# Shaping an antibody against a Donghicola DUF2218 protein

The target is a DUF2218 domain-containing protein from Donghicola, possibly just one domain of it.

Target sequence: MKTFTIFRTDNASRYLQQLCKHFQHKTEVVFTATEGRCVFDVATAQMIAGDDLLKVTIEAEDAAGLERGQNVIWKHLERFAFRESLPAPDWQIV

The binder is an antibody Fv, numbered sequentially along each chain.

Starting design: VH: QVQLQQSGAELVRPGTSVKVSCKASGYTFTSYLMEWIKQRPGQGLEWIGVIITDYNVPNYNEKFRVKATLTADKSSSTAYMQLSSLTSDDSAVYFCARFPFNYWGQGTLVTVSA VL: DIVMTQAAPSVPVTPGESVSISCRSSKSLDDEFFDIRLFWFLQRPGQSPQVLIYRVSERASGVPDRFSGSGSGTAFTLRISRVEAEDVGVYYCMQHLTTLRTFGSGTRLEIK

Predicted structure:
Amino acid sequence: MKTFTIFRTDNASRYLQQLCKHFQHKTEVVFTATEGRCVFDVATAQMIAGDDLLKVTIEAEDAAGLERGQNVIWKHLERFAFRESLPAPDWQIV
Amino acid sequence: QVQLQQSGAELVRPGTSVKVSCKASGYTFTSYLMEWIKQRPGQGLEWIGVIITDYNVPNYNEKFRVKATLTADKSSSTAYMQLSSLTSDDSAVYFCARFPFNYWGQGTLVTVSA
Amino acid sequence: DIVMTQAAPSVPVTPGESVSISCRSSKSLDDEFFDIRLFWFLQRPGQSPQVLIYRVSERASGVPDRFSGSGSGTAFTLRISRVEAEDVGVYYCMQHLTTLRTFGSGTRLEIK
Repeated sequence: MKTFTIFRTDNASRYLQQLCKHFQHKTEVVFTATEGRCVFDVATAQMIAGDDLLKVTIEAEDAAGLERGQNVIWKHLERFAFRESLPAPDWQIV
Repeated sequence: QVQLQQSGAELVRPGTSVKVSCKASGYTFTSYLMEWIKQRPGQGLEWIGVIITDYNVPNYNEKFRVKATLTADKSSSTAYMQLSSLTSDDSAVYFCARFPFNYWGQGTLVTVSA
Repeated sequence: DIVMTQAAPSVPVTPGESVSISCRSSKSLDDEFFDIRLFWFLQRPGQSPQVLIYRVSERASGVPDRFSGSGSGTAFTLRISRVEAEDVGVYYCMQHLTTLRTFGSGTRLEIK
């Protein structure tokens, strides 16, 4: 099962790298300035950073895993993006 | 059905290398991590390492960082573990498992004998 | 490294009774954002290990509800109620707080 969301921000690459650097000590992570993949035990997050958007895709075996993966990403991003008020994500089915 | 099919038992001499394969089927190989676990006869489980299959990027238990080399071949949906400079301490059953460990291969017995 | 200790190498049980298997970690496995990554496995004689419990207390698919897990911090317990003959084997805990996975030494469940 897959869902995605898009965050509109000029700081997409910075947030992607902050998220990946944070998670790389806890789980398996690979990333560049524009792509990232974080493997959690209930879900996998994939991220793509453009100039003005951050696309996040969550994949899990079930709805509970999707929700947990979505929440992990949002809670961390909300904290990193404290200087701008990003809207809460609206997760779309892929 | 998810399956992890490992290569057959190996009888090898000390100082040589062996390569164990783990062929995945029934799921998208590049969407999941592959783990490798050692079990010596009559003993417990020991984690060797994990590979991020879509990037072919391994992460090792430091104890095995020199001993083991993990790779993944996306085109054949197969993970490999090579063990080098074999000694009798390397005689064990070796398992592959898909993170989060809900699917395991059947194990590959490696016997290192002079 | 986080050391996982299973103090009892074996636990005898009479079929139909309940048993508890203990596991302790050398560091707290609590995490601010992630569920506690503590797993339980069963390895039956001659078989590959199979996961029983994720995240302390979540049963894997197909695992009977007579298996339950509990704990937090550094102390964890697997409880098996109404033990059956097919429950015989070695039970391992495993932690994944960081990228390093470590297994406990195993606890063998034996029929009296």

The site spans helices, strands and loops. The heavy chain meets target E28, V30, R37 and V39, while the light chain faces the helical residues around K26 and R68. Both reach the loop at D41. Every structure and effect on binding here comes from computation, not experiment.

## Step 1

Light-chain F34, in CDR-L1, rests against target F23, K26, F40 and V72. Is F34->L predicted to weaken or strengthen the grip?

It strengthens it, and this becomes the running best. Leucine keeps K26, F40 and V72 but lets go of F23, and heavy-chain T30 and V57 lose contacts. Those losses do not explain a gain; perhaps a smaller aliphatic group fits this largely hydrophobic patch more comfortably.

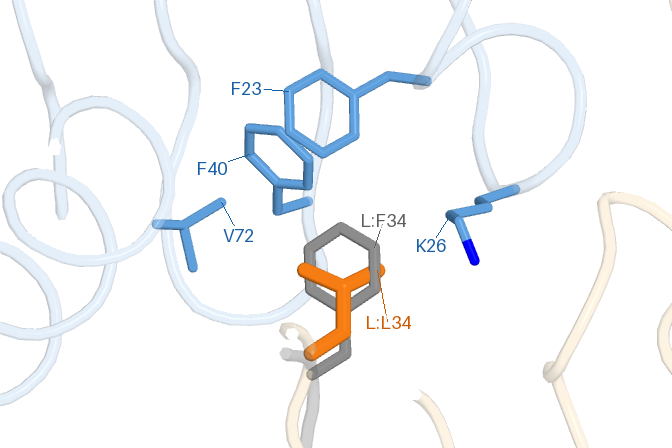
Light-chain F34->L beside target F23, K26, F40 and V72, with the old side chain gray, the new one orange and the target's residues blue. Throughout, dashed lines are the polar contacts of just the one model drawn; the description keeps to bonds found in a majority of the models.

## Step 2

Light-chain D35 forms a salt bridge with target R68, and light-chain T99, in CDR-L3, touches target T27. Are D35->E and T99->V together deleterious to predicted binding?

No, they are advantageous, and both carry forward. The longer glutamate keeps the bridge and also lies against R68. Valine retains T27 and adds a backbone-to-backbone hydrogen bond with target H25. Either could account for the gain.

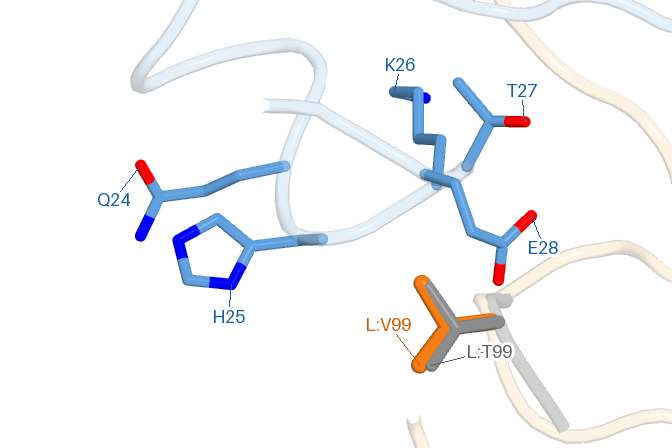
Light-chain T99->V near target H25, K26 and T27.

## Step 3

Light-chain L97, in CDR-L3, only grazes target K26. Which better describes the modelled L97->H variant: a stronger binder than the running best, or a weaker one?

A stronger binder, so the change stays. Histidine is just as peripheral, and the contacts offer no explanation.

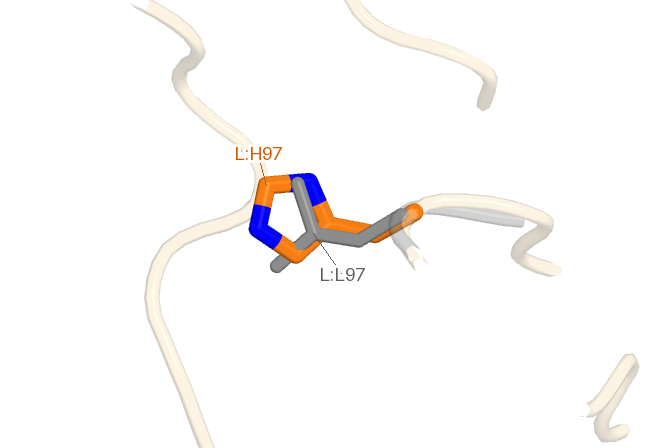
Light-chain L97->H, with no target residue close enough to draw.

## Step 4

In CDR-L1, light-chain D31 and E32 form salt bridges with target K26 and R79, respectively. With D31->S and E32->K, is the variant expected to bind more tightly than the running best?

No, predicted binding is far weaker, and both are dropped. Serine makes no lasting contact, and lysine puts a positive charge near R79. Losing two attractions while adding a repulsion probably suits this basic surface poorly.

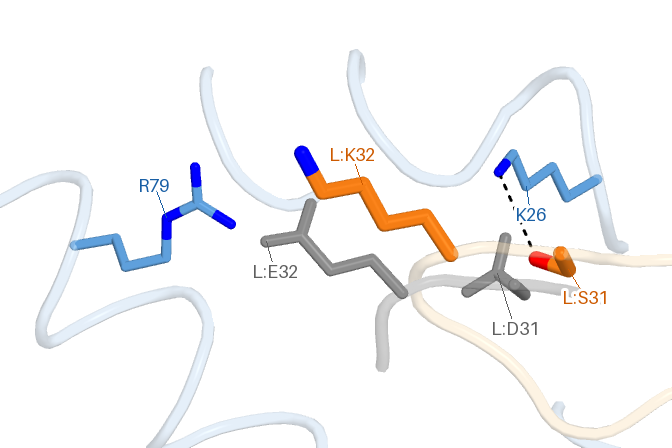
Light-chain D31->S and E32->K with target K26 and R79.

## Step 5

Heavy-chain S31, in CDR-H1, has a backbone hydrogen bond to target R37. Light-chain V99 now touches target K26 and T27. What is the call on S31->A with V99->I: keep, cut or indifferent?

Indifferent: predicted binding is about flat, so the running best stands. Alanine preserves the bond, which needs no serine hydroxyl. Isoleucine additionally reaches target H25 and E28, without evident net benefit.

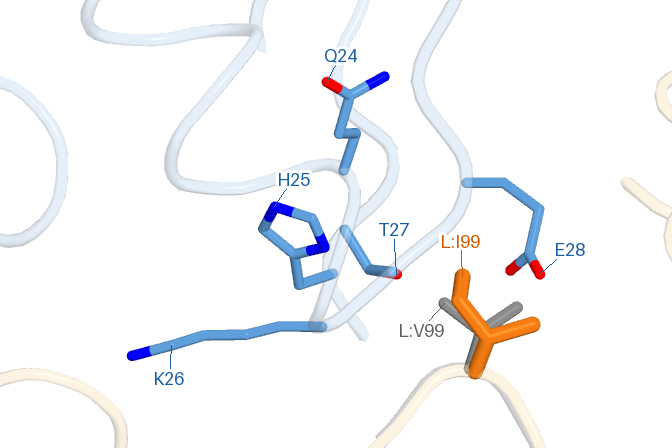
Light-chain V99->I along target Q24 to E28.

## Step 6

Light-chain E35 pairs with target R68, and light-chain V99 sits against target K26 and T27. Do E35->G and V99->T weaken or strengthen the modelled grip?

They strengthen it, and both are adopted. Glycine gives up R68, while the restored threonine touches H25, K26 and T27. The bridge from position 35 appears dispensable, perhaps because light-chain E58 also pairs with R68. Neither change can be credited alone.

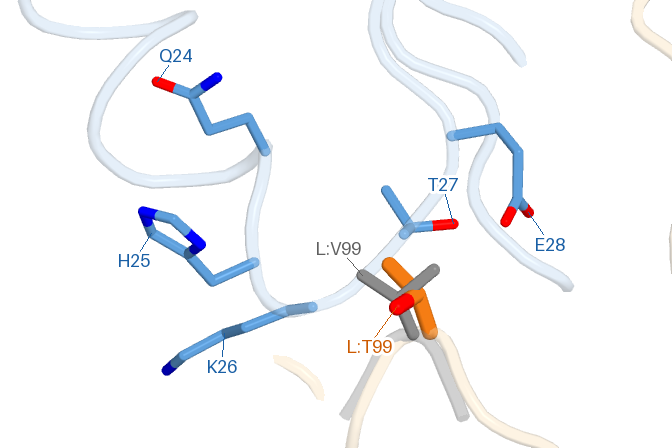
Light-chain V99->T beside target H25, K26 and T27.

## Step 7

Heavy-chain F99, in CDR-H3, covers target V39, F40 and D41. Light-chain E58, in CDR-L2, bridges to target R68. Is F99->D with E58->L predicted to be deleterious?

Yes, severely, and the pair is discarded. Aspartate hardly reaches those three residues, and leucine has no stable contact. The likely costs are lost hydrophobic cover, an acid placed near D41 and the loss of R68's remaining salt bridge.

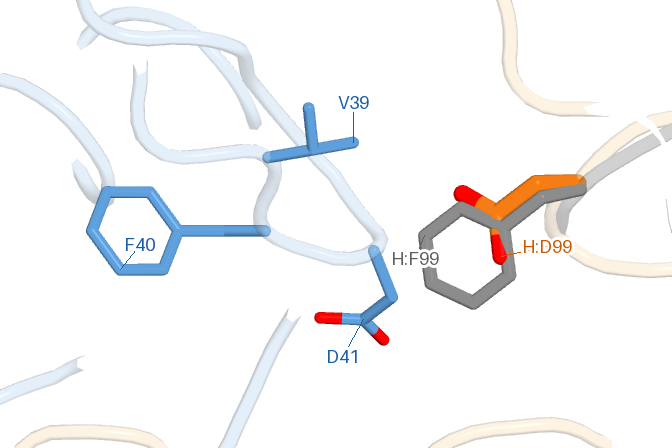
Heavy-chain F99->D near target V39, F40 and D41.

## Step 8

Heavy-chain V50, in CDR-H2, touches target E28. Light-chain R37, in CDR-L1, hydrogen-bonds to the target K26 backbone and lies against D41. Do V50->F and R37->K give a stronger or weaker predicted binder?

A far weaker one, which is set aside. The complex cannot be placed reliably, so its contacts are unknown. Phenylalanine might crowd E28, or lysine might fail to replace arginine's broad guanidinium group, but both ideas are conjecture.

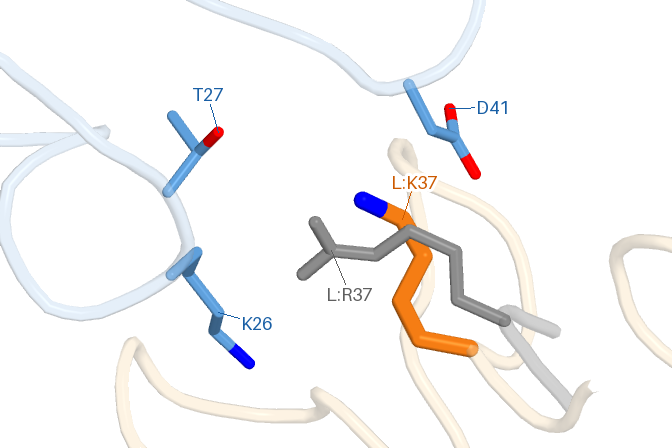
Light-chain R37->K with target K26, T27 and D41.

## Step 9

Heavy-chain L33 touches target E28 and V39, and heavy-chain D54 bridges to target R37. Light-chain F33 leans on target K75, H76 and R79. Is a variant with heavy-chain L33->I and D54->Y plus light-chain F33->Q expected to bind more tightly?

Yes, and all three carry forward. Isoleucine keeps leucine's contacts, tyrosine lies against R37 and Q46, and glutamine hydrogen-bonds to K26 while retaining H76. Heavy-chain S31, Y32 and Y55 also gain contacts with target E59, E61 and E35, respectively. Broader engagement of the strands and a polar partner for K26 plausibly help, though no change is isolated.

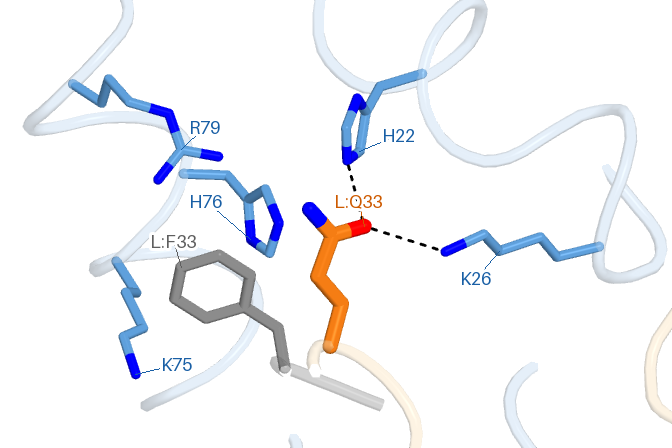
Light-chain F33->Q among target H22, K26, K75, H76 and R79.

## Step 10

Light-chain R37 spans the target K26 backbone and D41, while light-chain T99 touches target H25 through T27. Should R37->S with T99->R be kept, cut or met with indifference?

Cut: predicted binding worsens sharply. Serine hydrogen-bonds to D41 but loses K26, and light-chain R55 leaves target V42. The new arginine keeps threonine's contacts and bonds to the target Q24 backbone. Serine may simply be too short, although the added bulk at 99 could also hurt.

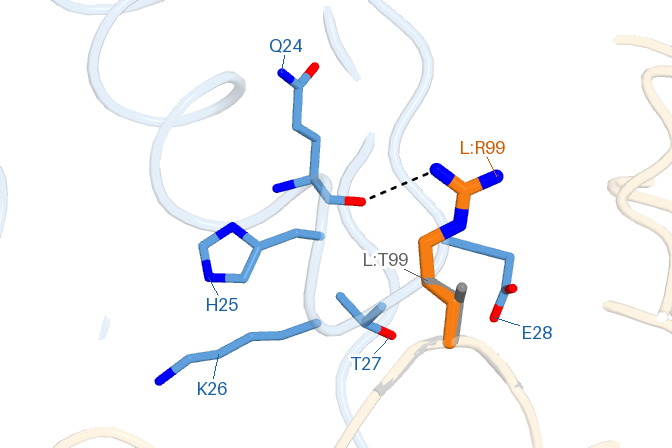
Light-chain T99->R along target Q24 to E28.

## Step 11

Heavy-chain S31 now hydrogen-bonds to target E59, and heavy-chain P100, in CDR-H3, brushes target D41. Are S31->G and P100->I predicted to weaken or strengthen the grip?

They weaken it and are not kept. Glycine loses the bond, only skimming target R37, T44 and E59, while isoleucine settles against D41. The missing hydroxyl may matter, and both changes could loosen their loops.

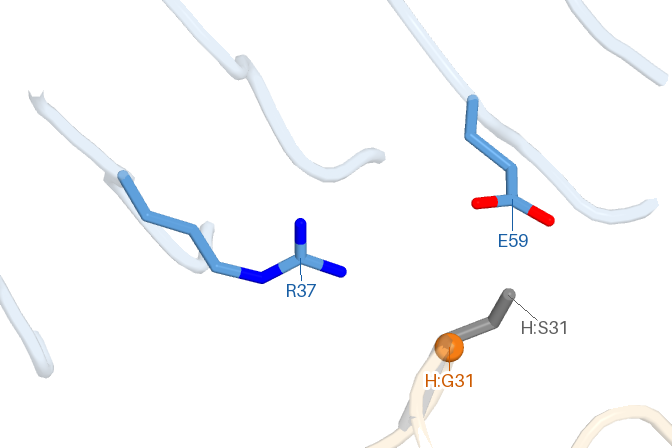
Heavy-chain S31->G near target R37 and E59.

## Step 12

Light-chain R37 still links the target K26 backbone with D41. Is R37->G, on its own, deleterious in the model?

Yes, predicted binding falls, so arginine stays. Glycine makes no persistent contact, and light-chain R55 again loses target V42, though heavy-chain P100 gains D41. This single change suggests that arginine's reach and hydrogen bonding matter, consistent with the serine and lysine variants.

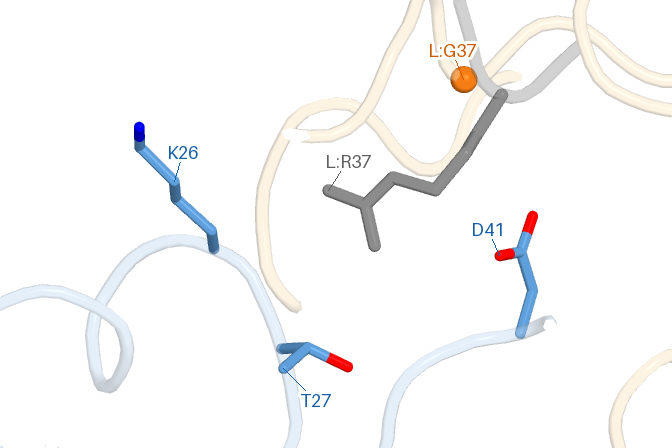
Light-chain R37->G with target K26, T27 and D41.

## Step 13

Heavy-chain R98 and light-chain R101 form salt bridges with target E61 and E28, respectively. Light-chain F39 just grazes target D41. Do R98->D, F39->Y and R101->H make a stronger or weaker predicted binder?

A much weaker one, and none is retained. Tyrosine gains a hydrogen bond to D41, but neither aspartate nor histidine holds the target. One new bond probably cannot repay two lost charge pairs.

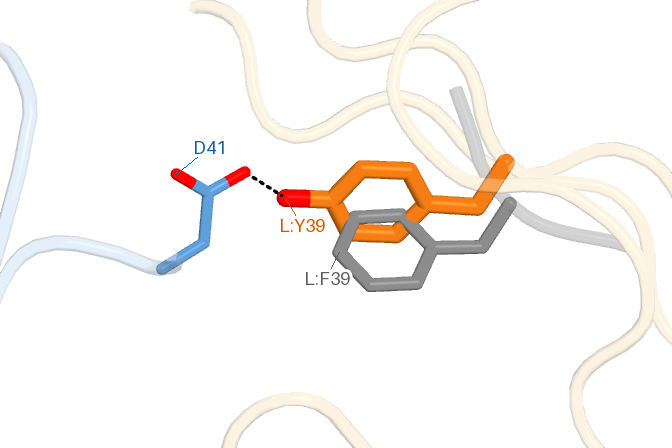
Light-chain F39->Y beside target D41.

## Step 14

Light-chain D31 bridges to target K26, and light-chain L34 now nestles against target F23, K26 and F40. With D31->V and L34->M, is binding expected to be tighter?

No, it is predicted to be far weaker, so both are dropped. Methionine keeps leucine's partners, but valine loses the bridge, and light-chain Q33 loses its K26 bond too. Light-chain E32 gains a bridge to target R79. As in step 4, stripping K26 of its acidic partner is a likely cost.

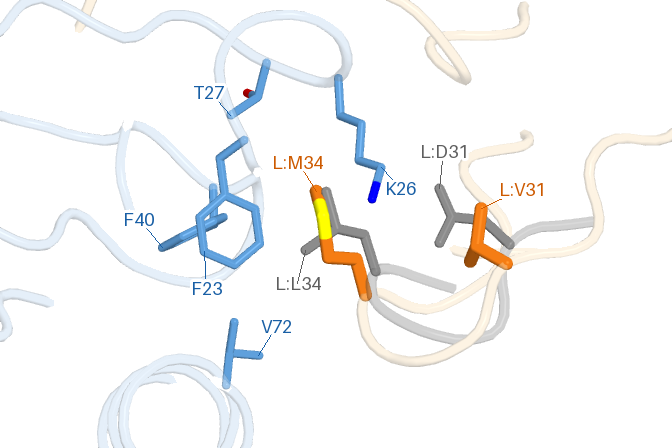
Light-chain L34->M and D31->V near target F23, K26 and F40.

## Step 15

Light-chain L34 occupies the patch formed by target F23, K26 and F40. What is the call on L34->Y: keep, cut or indifferent?

Cut: predicted binding worsens. Tyrosine touches the same residues, but heavy-chain F99 loses F40, and light-chain Q33 loses K26 and H76. Light-chain R37 gains bonds to target T27 and D41, evidently not enough. The ring probably displaces its neighbours, in keeping with leucine's advantage over phenylalanine.

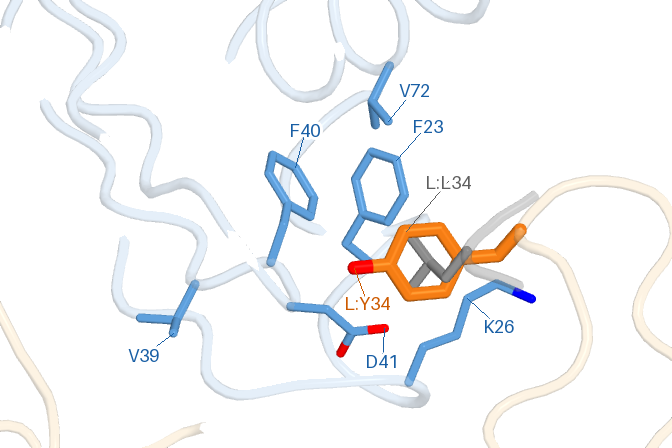
Light-chain L34->Y among target F23, K26, F40 and V72.

## Step 16

Heavy-chain Y54 lies against target R37 and Q46, light-chain L34 against F23, K26 and F40, and light-chain T99 against H25 through T27. Do Y54->Q, L34->W and T99->H weaken or strengthen the modelled grip?

They weaken it greatly and are discarded. Glutamine hydrogen-bonds to R37 and Q46, histidine bonds to E28, and tryptophan additionally reaches T27. Yet heavy-chain F99 again loses F40, and light-chain Q33 loses K26. This echoes the apparent crowding by tyrosine, though all three changes may contribute.

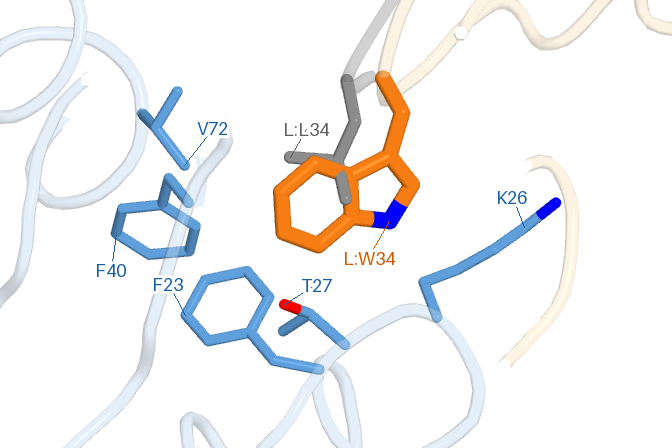
Light-chain L34->W near target F23, K26, T27 and F40.

## Step 17

Heavy-chain I52 touches target E28. Heavy-chain Y55 contacts target V30, E35 and R37, with hydrogen bonds to E35 and Q46. Light-chain R55 bridges to target D41 and touches V42, close to the like-charged R68. Are heavy-chain I52->W and Y55->I with light-chain R55->H deleterious to predicted binding?

Yes, strongly, so the running best stands. Tryptophan spreads across E28, V29, V30, R37 and V39, but isoleucine retains only V30. Histidine hydrogen-bonds to D41 and R68 without a salt bridge. The extra surface probably cannot replace the lost polar interactions.

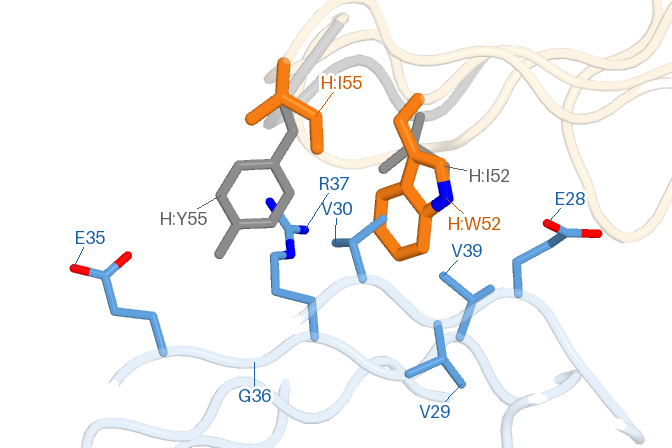
Heavy-chain I52->W and Y55->I near target E28, V30, E35, R37 and V39.

## The overall best

The design from step 9 is predicted to bind far better than the start, with a confidently modelled interface. It carries heavy-chain L33->I and D54->Y, and light-chain F33->Q, F34->L, D35->G and L97->H.

Final design: VH: QVQLQQSGAELVRPGTSVKVSCKASGYTFTSYIMEWIKQRPGQGLEWIGVIITYYNVPNYNEKFRVKATLTADKSSSTAYMQLSSLTSDDSAVYFCARFPFNYWGQGTLVTVSA VL: DIVMTQAAPSVPVTPGESVSISCRSSKSLDDEQLGIRLFWFLQRPGQSPQVLIYRVSERASGVPDRFSGSGSGTAFTLRISRVEAEDVGVYYCMQHHTTLRTFGSGTRLEIK

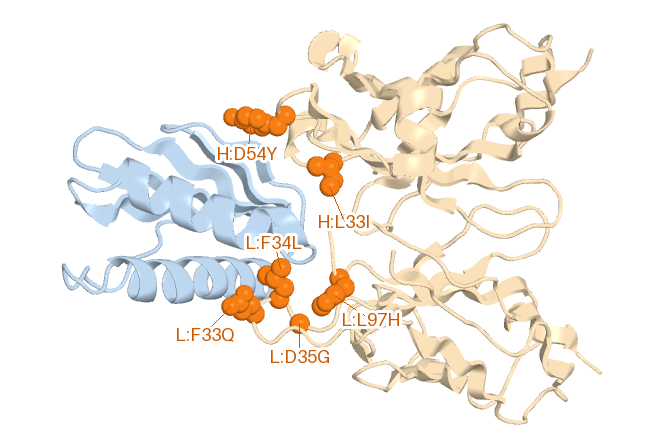
The final complex, with the target pale blue, the binder pale orange and side chains that differ from the start as orange spheres.

## What this target wants

The clearest predicted preferences are light-chain leucine at 34, against target F23, K26 and F40, and light-chain arginine at 37, spanning the K26 backbone and D41. Histidine at light-chain 97 also helps, for unclear reasons.

Evidence from combined changes favors matched charges: light-chain D31 and E58 for target K26 and R68, and light-chain R55, light-chain R101 and heavy-chain R98 for target D41, E28 and E61. It also favors heavy-chain F99 over target V39 and F40, heavy-chain tyrosines at 54 and 55 along the strands, and hydrogen bonds from heavy-chain S31 and light-chain Q33. Light-chain 35 needs no acid, and light-chain 99 accepts threonine, valine or isoleucine.

The predictions disfavor aromatic rings at light-chain 34, shortening light-chain R37, leaving K26 without an acidic partner and placing like charges together. Added contacts tend not to pay when they cost these interactions.